# Substitutions in a minibinder against a Streptomyces protein

The target is an RNase A-like domain-containing protein from Streptomyces.

Target sequence: MDKRVGKTDEQLAQRLRDQQSGGPTAAWPHGKPMPGSSSSFSSYQRAEELTQHTLNKNQHAIDAWIKGPPQLADGAVEKFRSTAPPGETSGRSVFKQPVDPNDPMSGYKEGGADAKAYDVNGIETRLKYDSDRNPPFTVMTSMPYKP

Starting binder sequence: MKIYKKQLLKIHDVFYNEDNPDSKIDRKRFEKVLSKLSDETLKKLLEITGKLDEDEMENFIEVLMDFKKNGDGPVSDSPFLGKIRKILEEEKKE

Modelled complex:
């Protein structure tokens, strides 16, 4: 199931609230680090178009990444970014708001209070190296982001 | 220094927001855990990550940090956590 497609503004806000409500664990004594945002493309077709756009814009950087140095092992990851064509948006995104905007260590508002979704125009595509593929990667996930 | 440490550490950098102060603190803890492992162990762990989706990647980090702290922490339902535990236990026998 693709967490990055067809989400409503409330679903995006709820994802941030669910991650924020996770308490401390042995692995995360201060609580699990949370993404700064939650975002969604409007459709699967739009996600495919913008992911391909991002791969095309980063073709040379991707070639350099897969060729090295260093030699990559299967499972290595990298992210690549682009922006949508002029005048277009990539999707919607909801952002964390700190409890105290003047203190970055104050934590985040409970439940993403007053979460607001915004149109964004950036795309982030995450690749995973896989030597069994040609080219030797898969698209692990792709999402709108604010540049 | 170790080739596979950097590739594993990149997993944190890709999946967690580096502008989040808590993420920076957790990055230091993750790097410390990775620095204690041999390059052979780091390679085996990285090969396992090739089979993981986004949610399983989060569990991967939690397992590594819990194992170093607790040794025998609760086992997740993920089919890869048993493999990770075995690899880490083999490291201790060295």
């Amino acid at each position: 199931m693709d967490k990055r497609v067809g989400k409503t503004d409330e679903q995006l806000a709820q994802r941030l609230r669910d991650q924020q409500s996770g308490g401390p664990t042995a692995a995360w004594p201060h609580g699990k680090p949370m993404p700064g945002s939650s975002s969604s493309f409007s459709s699967y077709q739009r996600a495919e178009e913008l992911t391909q756009h991002t791969l095309n814009k980063n073709q040379h950087a991707i070639d350099a990444w897969i060729k090295g140095p260093p030699q990559l092992a299967d499972g290595a990851v990298e992210k690549f970014r682009s922006t949508a064509p002029p005048g277009e948006t990539s999707g919607r995104s909801v952002f964390k708001q700190p409890v105290d905007p003047n203190d970055p260590m104050s934590g985040y508002k409970e439940g993403g209070a007053d979460a607001k979704a915004y149109d964004v125009n950036g795309i982030e595509t995450r690749l995973k190296y896989d030597s069994d593929r040609n080219p030797p990667f898969t698209v692990m996930t792709s999402m709108p982001y604010k540049p | 220094m170790k080739i596979y440490k950097k590739q594993l550490l990149k997993i944190h950098d890709v999946f967690y927001n580096e502008d989040n102060p808590d993420s920076k603190i957790d990055r230091k803890r993750f790097e410390k855990v990775l620095s204690k492992l041999s390059d052979e162990t780091l390679k085996k762990l990285l090969e396992i990550t090739g089979k993981l989706d986004e949610d399983e990647m989060e569990n991967f980090i939690e397992v590594l940090m819990d194992f170093k702290k607790n040794g025998d922490g609760p086992v997740s339902d993920s089919p890869f956590l048993g493999k990770i535990r075995k690899i880490l236990e083999e490291e201790k026998k060295e």

All structures and outcomes here come from computation, and none was measured in an experiment.

## Variant 1

Q: The binder's Pro21 rests on target Pro104 and Met105, Arg29 hydrogen-bonds to the backbone of target Ala27, and Lys69 grazes target Ala26. Would Pro21→Gly/Arg29→Gln/Lys69→Met hurt binding?

A: No, likely no real effect, so the starting sequence remains the working design. Gly21 only brushes target Gly36, Gln29 loses touch, and Met69 meets target Ala27. The lost contacts may be dispensable, or offset by the new one.

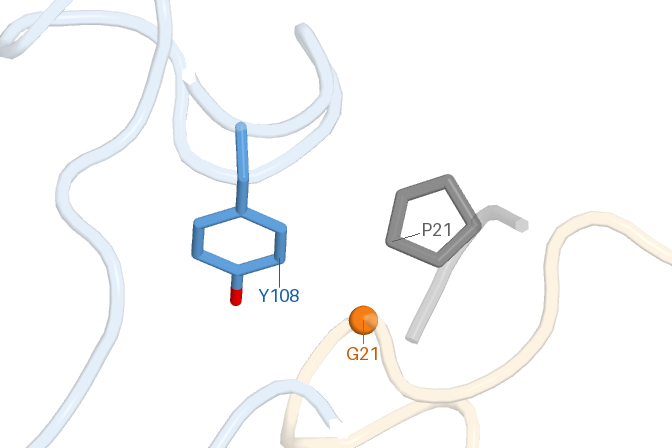
Pro21→Gly near target Tyr108, with the old binder overlaid on the new pose, the old side chain gray, the new orange and target residues blue. Each close-up shows one of several predicted models, with close polar atoms joined by dashes; only those that persist from model to model count as bonds in the text.

## Variant 2

Q: Gln7, in binder helix 1, hydrogen-bonds to the backbone of target Gln71 and Ala73 and lies against Leu72 and Ala76. Does the Gln7→Glu variant outperform the working design at binding?

A: No, it is predicted to underperform and is dropped. Glu7 loses the bonds and only skims target Leu72, Ala76 and Val77. Glutamine's amide can donate hydrogen bonds to backbone carbonyls, which a similarly sized carboxylate cannot, and that probably explains the loss.

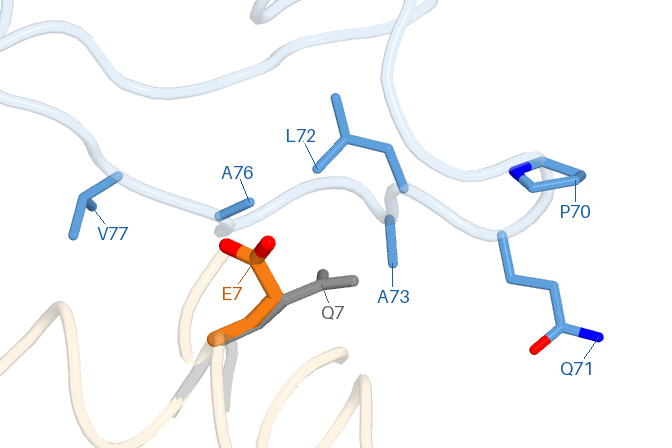
Gln7→Glu beside target Gln71, Leu72, Ala73 and Ala76.

## Variant 3

Q: The binder's loop residue Tyr16 leans on target Pro33. Would Tyr16→Phe disrupt binding?

A: No, predicted binding looks undisturbed, and Tyr16 stays. Phe16 keeps the same contact, suggesting that the ring does the work and the hydroxyl adds little.

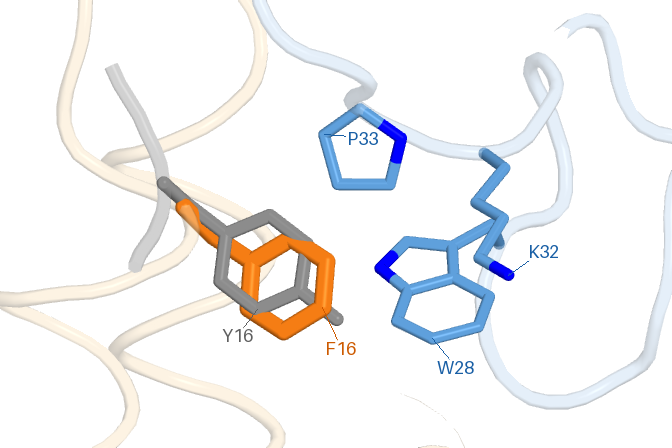
Tyr16→Phe with target Trp28, Lys32 and Pro33.

## Variant 4

Q: In binder helix 1, Val14 touches target Val77, Glu78, Lys79 and Arg126, and Phe15 touches Met140. Asp26, in binder helix 2, meets target Trp28 and Pro33. I'm curious whether Val14→Met/Phe15→Val/Asp26→Tyr leaves the target bound more firmly than the working design does.

A: No, less firmly by prediction, so none is kept. Met14 retains its partners and Tyr26 adds a hydrogen bond to the backbone of target Gly31, but Val15 falls short of Met140. Lost hydrophobic contact may contribute, though this variant cannot separate the substitutions.

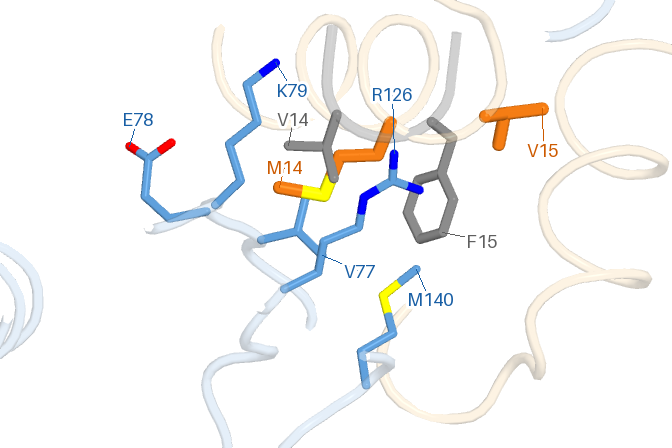
Val14→Met/Phe15→Val among target Val77, Glu78, Lys79, Arg126 and Met140.

## Variant 5

Q: In a binder loop, Lys69 grazes target Ala26 and Asn70 has no lasting partner. Categorise Lys69→Arg/Asn70→Ile: affinity-enhancing, affinity-reducing, or affinity-neutral.

A: Affinity-neutral in the model, and the working design stands. Neither new residue engages the target, which is probably why their chemistry matters little.

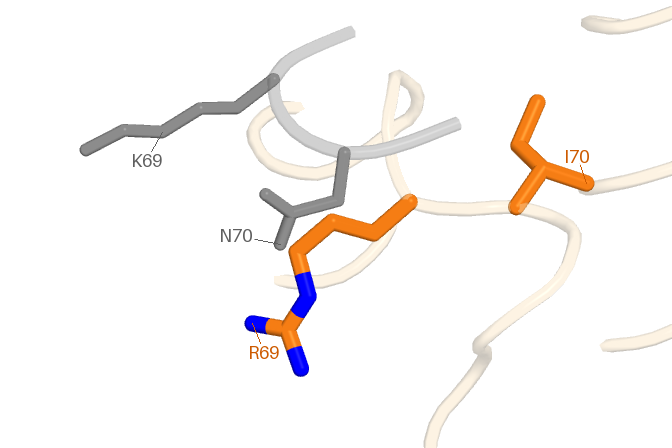
Lys69→Arg/Asn70→Ile, with the old binder overlaid on the new pose and no target residue near enough to draw.

## Variant 6

Q: The binder's Gln7 bonds to the backbone of target Gln71 and Ala73, Val14 sits on the target's Val77–Lys79 stretch and Arg126, and Gly50 bonds through its backbone to target Lys128. Would Gln7→Ser/Val14→Ile/Gly50→Ala hurt how this binder sticks?

A: Yes, it's predicted to hurt, and it is set aside. Ser7 just brushes target Ala76, Ile14 loses Lys79, and Ala50 keeps its bond while adding contact with Asp74. Serine seems too short to replace glutamine, although the other substitutions may share the blame.

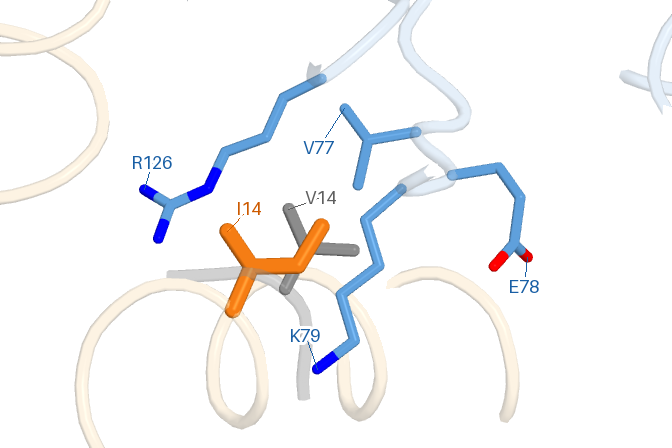
Val14→Ile against target Val77, Glu78, Lys79 and Arg126.

## Variant 7

Q: In binder helix 2, Ser23 skims target Pro33, while Asp26 touches Trp28 and Pro33. Does Ser23→Ala/Asp26→Tyr outperform the working design?

A: Yes, it is predicted to outperform, and it becomes the working design. Ala23 makes no lasting contact. Tyr26 spreads across target Trp28, Lys32 and Pro33 and hydrogen-bonds to the Gly31 backbone. An aromatic ring plausibly suits this tryptophan- and proline-rich loop better than a small acid, though neither substitution is tried alone.

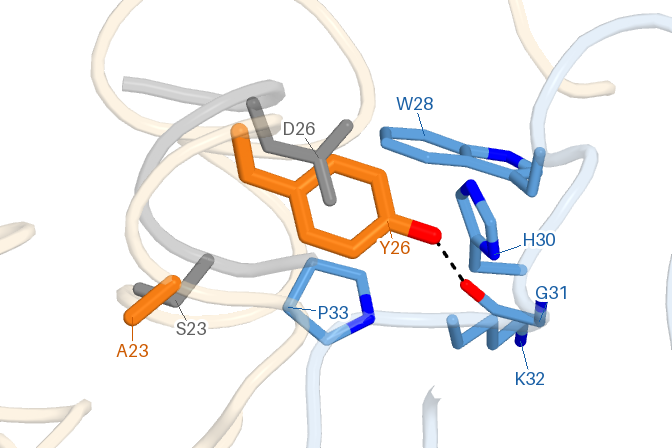
Ser23→Ala/Asp26→Tyr beside target Trp28, His30, Gly31, Lys32 and Pro33.

## Variant 8

Q: The binder's Gln7 still bonds to target Gln71 and Ala73, and Pro21 now touches target Pro104, Met105 and Tyr108. Would Gln7→Ser/Pro21→Gly disrupt binding?

A: Yes, predicted binding is severely disrupted, and both are discarded. Neither new residue holds the target, and the binder's Tyr4 and Leu46 lose target Ala73. Gly21 was tolerated in variant 1, which points toward Ser7, although the background differs.

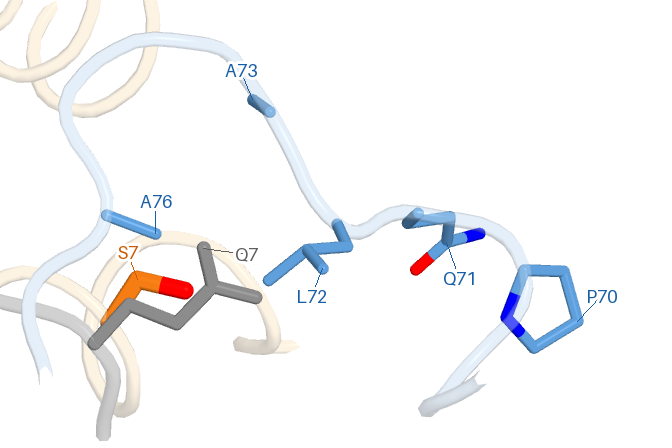
Gln7→Ser near target Gln71, Leu72, Ala73 and Ala76.

## Variant 9

Q: Asp66, in binder helix 4, makes only glancing contact with target Ala27. Does Asp66→Gln leave the target bound more firmly than the working design does?

A: Yes, more firmly in the model, so Gln66 joins the working design. It settles against target Ala27 and Trp28, where a longer, uncharged side chain probably fits better. Elsewhere, the binder's Tyr26 gains a hydrogen bond to the backbone of target His30, Lys51 a salt bridge to Asp132, and Glu54 a hydrogen bond to Thr141.

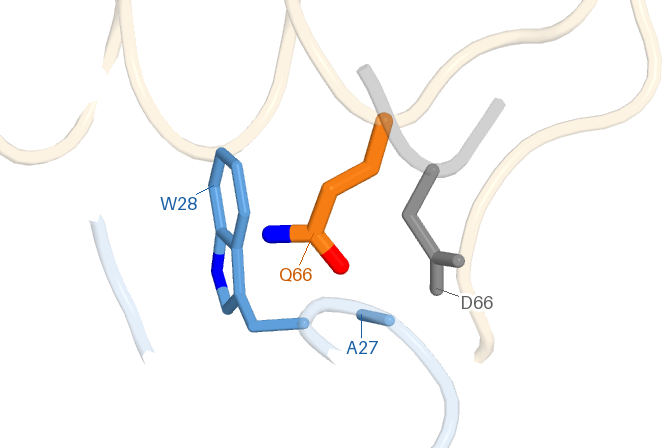
Asp66→Gln with target Ala27 and Trp28.

## Variant 10

Q: The binder's Gln7 bonds to target Gln71 and Ala73, Phe15 lightly touches target Pro35, Arg126 and Met140, and Glu47 skims target Ala73 and Asp74. Categorise Gln7→Glu/Phe15→Trp/Glu47→Asp: affinity-enhancing, affinity-reducing, or affinity-neutral.

A: Strongly affinity-reducing by prediction, so none carries forward. Trp15 lies against target Met34, Arg126 and Met140, but Asp47 loses touch and Glu7 keeps only Ala76. Glu7 was harmful alone and likely accounts for part of the drop.

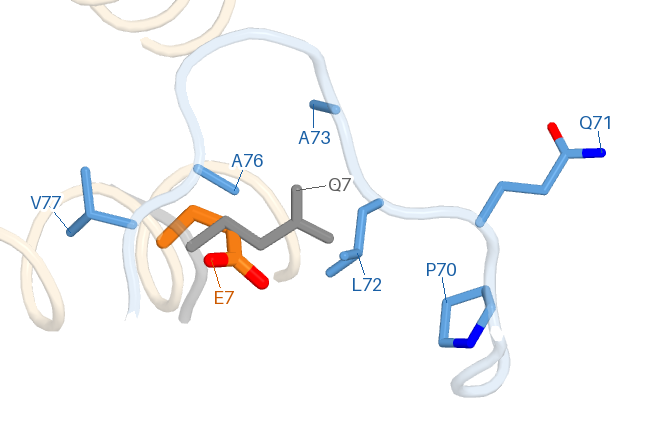
Gln7→Glu with target Gln71, Ala73, Ala76 and Val77.

## Variant 11

Q: In binder helix 4, Met57 touches target Val77, Lys128 and Met140, while Glu62 hydrogen-bonds to target Trp28 and forms a salt bridge with Lys32. Would Met57→Thr/Glu62→Tyr hurt binding?

A: No, little change is expected, and the working design stays. Thr57 keeps Met140 and hydrogen-bonds to Lys128, which loses its bonds to the backbone of binder Gly50 and Leu52. Tyr62 keeps both partners but gives up the salt bridge. Gains and losses may cancel.

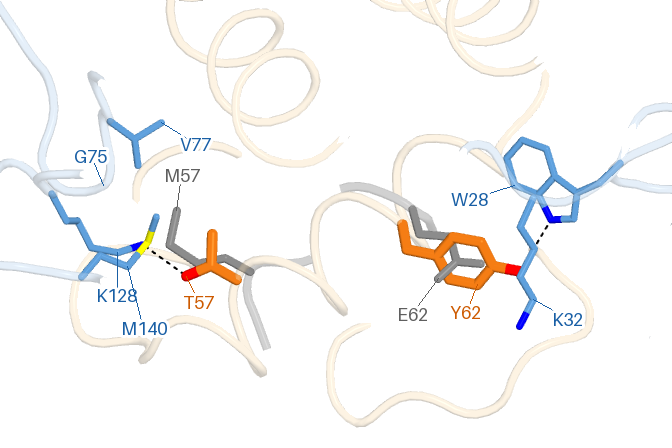
Met57→Thr/Glu62→Tyr with target Trp28, Lys32, Val77, Lys128 and Met140.

## Variant 12

Q: The binder's Gln7 nestles against target Leu72 and Ala76 while bonding to Gln71 and Ala73. Does the Gln7→Trp variant outperform the working design?

A: No, it is predicted to underperform by a wide margin and is dropped. Trp7 touches target Gln71, Leu72 and Ala73 without hydrogen-bonding to them, and binder Tyr4 and Leu46 lose Ala73. The bulky ring apparently cannot reproduce the amide's geometry and may displace its neighbours.

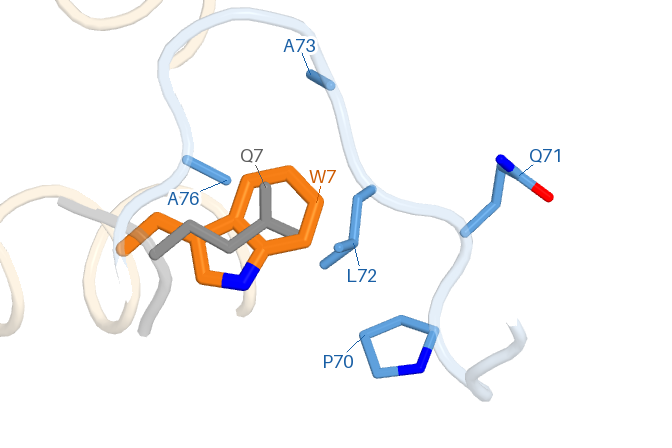
Gln7→Trp against target Pro70, Gln71, Leu72 and Ala73.

## Variant 13

Q: In binder helix 2, Asp22 grazes target His30 and Pro33, and Ile25 has no regular partner. The binder's Met57 touches target Val77, Lys128 and Met140. Would Asp22→Pro/Ile25→Glu/Met57→Thr disrupt binding?

A: No, it enhances predicted binding, and all three enter the working design. Pro22 rests on target His30, Glu25 hydrogen-bonds to it, and Thr57 again bonds to Lys128. Binder Lys51 gains a salt bridge to target Asp130. Since Thr57 was part of a neutral variant, the His30 contacts are a plausible but unproven source of the gain.

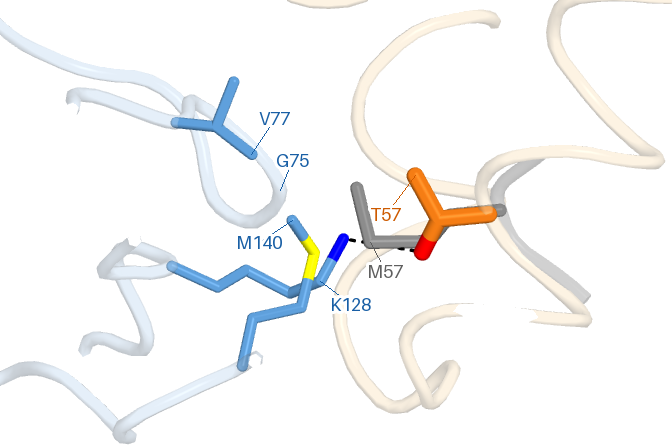
Met57→Thr near target Gly75, Val77, Lys128 and Met140.

## Variant 14

Q: The binder's Val14 sits against target Val77 and Arg126, bonding to the latter through its backbone. I'd appreciate your insight on whether Val14→Met leaves the target bound more firmly.

A: No, less firmly in the model, so Val14 stays. Met14 keeps those contacts and adds target Glu78, yet binder Gln7 loses its hydrogen bonds. The larger side chain may unsettle helix 1, although variant 4 carried Met14 without that particular loss.

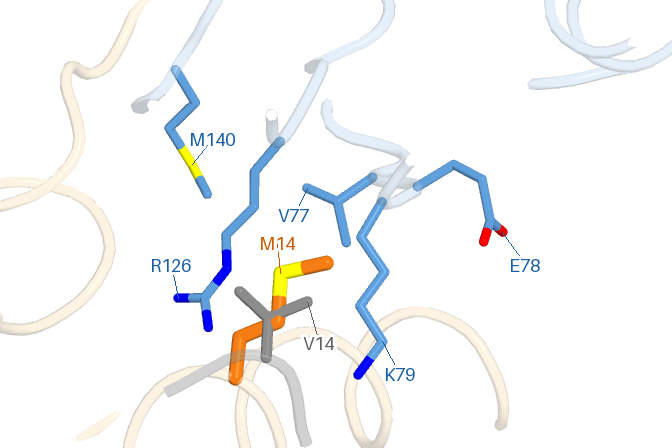
Val14→Met among target Val77, Glu78, Lys79 and Arg126.

## Variant 15

Q: The binder's Gln7 reaches the backbone of target Gln71 and Ala73 and touches Leu72 and Ala76. Categorise Gln7→Thr: affinity-enhancing, affinity-reducing, or affinity-neutral.

A: Affinity-reducing, as computed, and it is not kept. Thr7 retains only Ala76. Its hydroxyl can donate a hydrogen bond but, like serine's, probably cannot reach far enough.

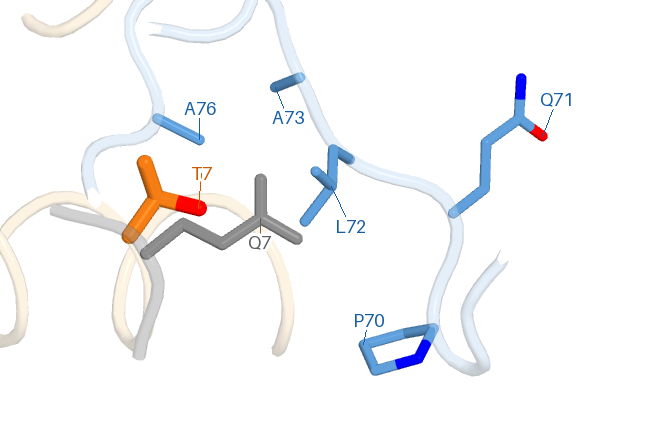
Gln7→Thr beside target Gln71, Leu72, Ala73 and Ala76.

## Variant 16

Q: Along binder helix 1, Gln7 bonds to target Gln71 and Ala73, and Val14 meets target Val77 and Arg126. Would Gln7→Thr/Val14→Met hurt how this binder sticks?

A: Yes, it's predicted to hurt badly, and the working design is unchanged. Met14 extends to target Glu78 and Lys79, but Thr7 keeps only Ala76, and binder Glu25 loses its bond to target His30. Each substitution was harmful alone, and their costs appear to accumulate.

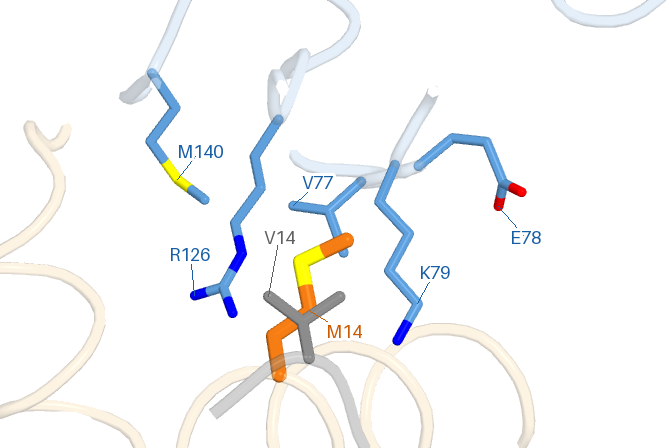
Val14→Met with target Val77, Glu78, Lys79, Arg126 and Met140.

## Variant 17

Q: Gln66, in binder helix 4, lies against target Ala27 and Trp28. Does the Gln66→Pro variant outperform the working design?

A: No, its predicted binding is far weaker, so Gln66 stays. Pro66 loses both partners, and binder Gln7, Lys10 and Tyr16 also shed contacts. Proline lacks glutamine's reach and has no backbone NH, so it may distort the helix as well.

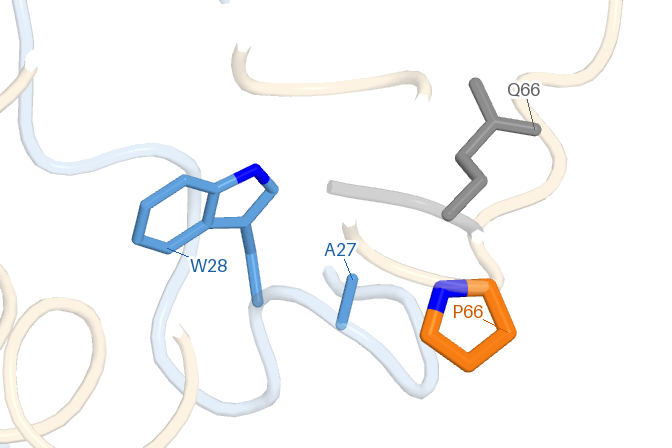
Gln66→Pro near target Ala27 and Trp28.

## The final design

Variant 13 is the best overall, with a confidently modelled interface and much better predicted binding than the start. It carries Asp22→Pro/Ser23→Ala/Ile25→Glu/Asp26→Tyr/Met57→Thr/Asp66→Gln.

Final binder sequence: MKIYKKQLLKIHDVFYNEDNPPAKEYRKRFEKVLSKLSDETLKKLLEITGKLDEDETENFIEVLMQFKKNGDGPVSDSPFLGKIRKILEEEKKE

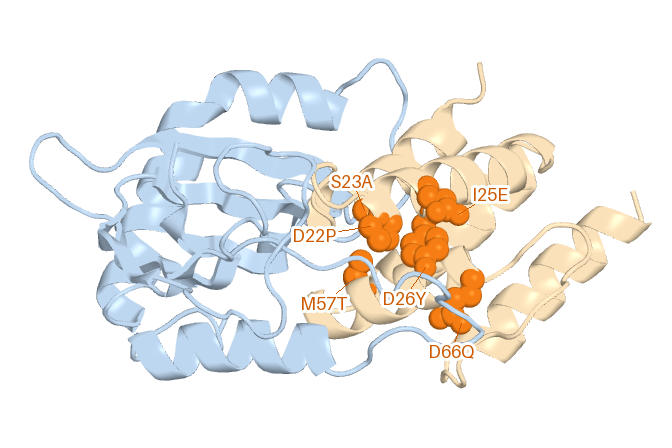
The whole final complex, with the target pale blue, the binder pale orange and side chains that differ from the start as orange spheres.

## What this target wants

The predictions most clearly favor glutamine at binder position 7, where its amide reaches the backbone of target Gln71 and Ala73. They also favor a compact valine at binder position 14, against target Val77 and Arg126. Nearby, the final binder keeps Phe15 on target Met140, and either tyrosine or phenylalanine serves at position 16.

Every improvement adds contact with the target's Ala27–Pro33 loop. There the models favor an uncharged glutamine at binder position 66, an aromatic tyrosine at 26, and Pro22 and Glu25 around target His30. Only Gln66 shows its benefit alone.

The final model also pairs binder Lys10 with target Glu78, Lys51 with Asp130 and Asp132, and Glu54 with Lys3, Arg4 and Arg126, though no variant tests these charges. Binder positions 69 and 70 seem to offer little.

The predictions argue against acidic, short or bulky replacements for the binder's Gln7, against enlarging Val14, and against proline at 66. Extra contact at one position is a poor trade when it costs well-placed hydrogen bonds elsewhere.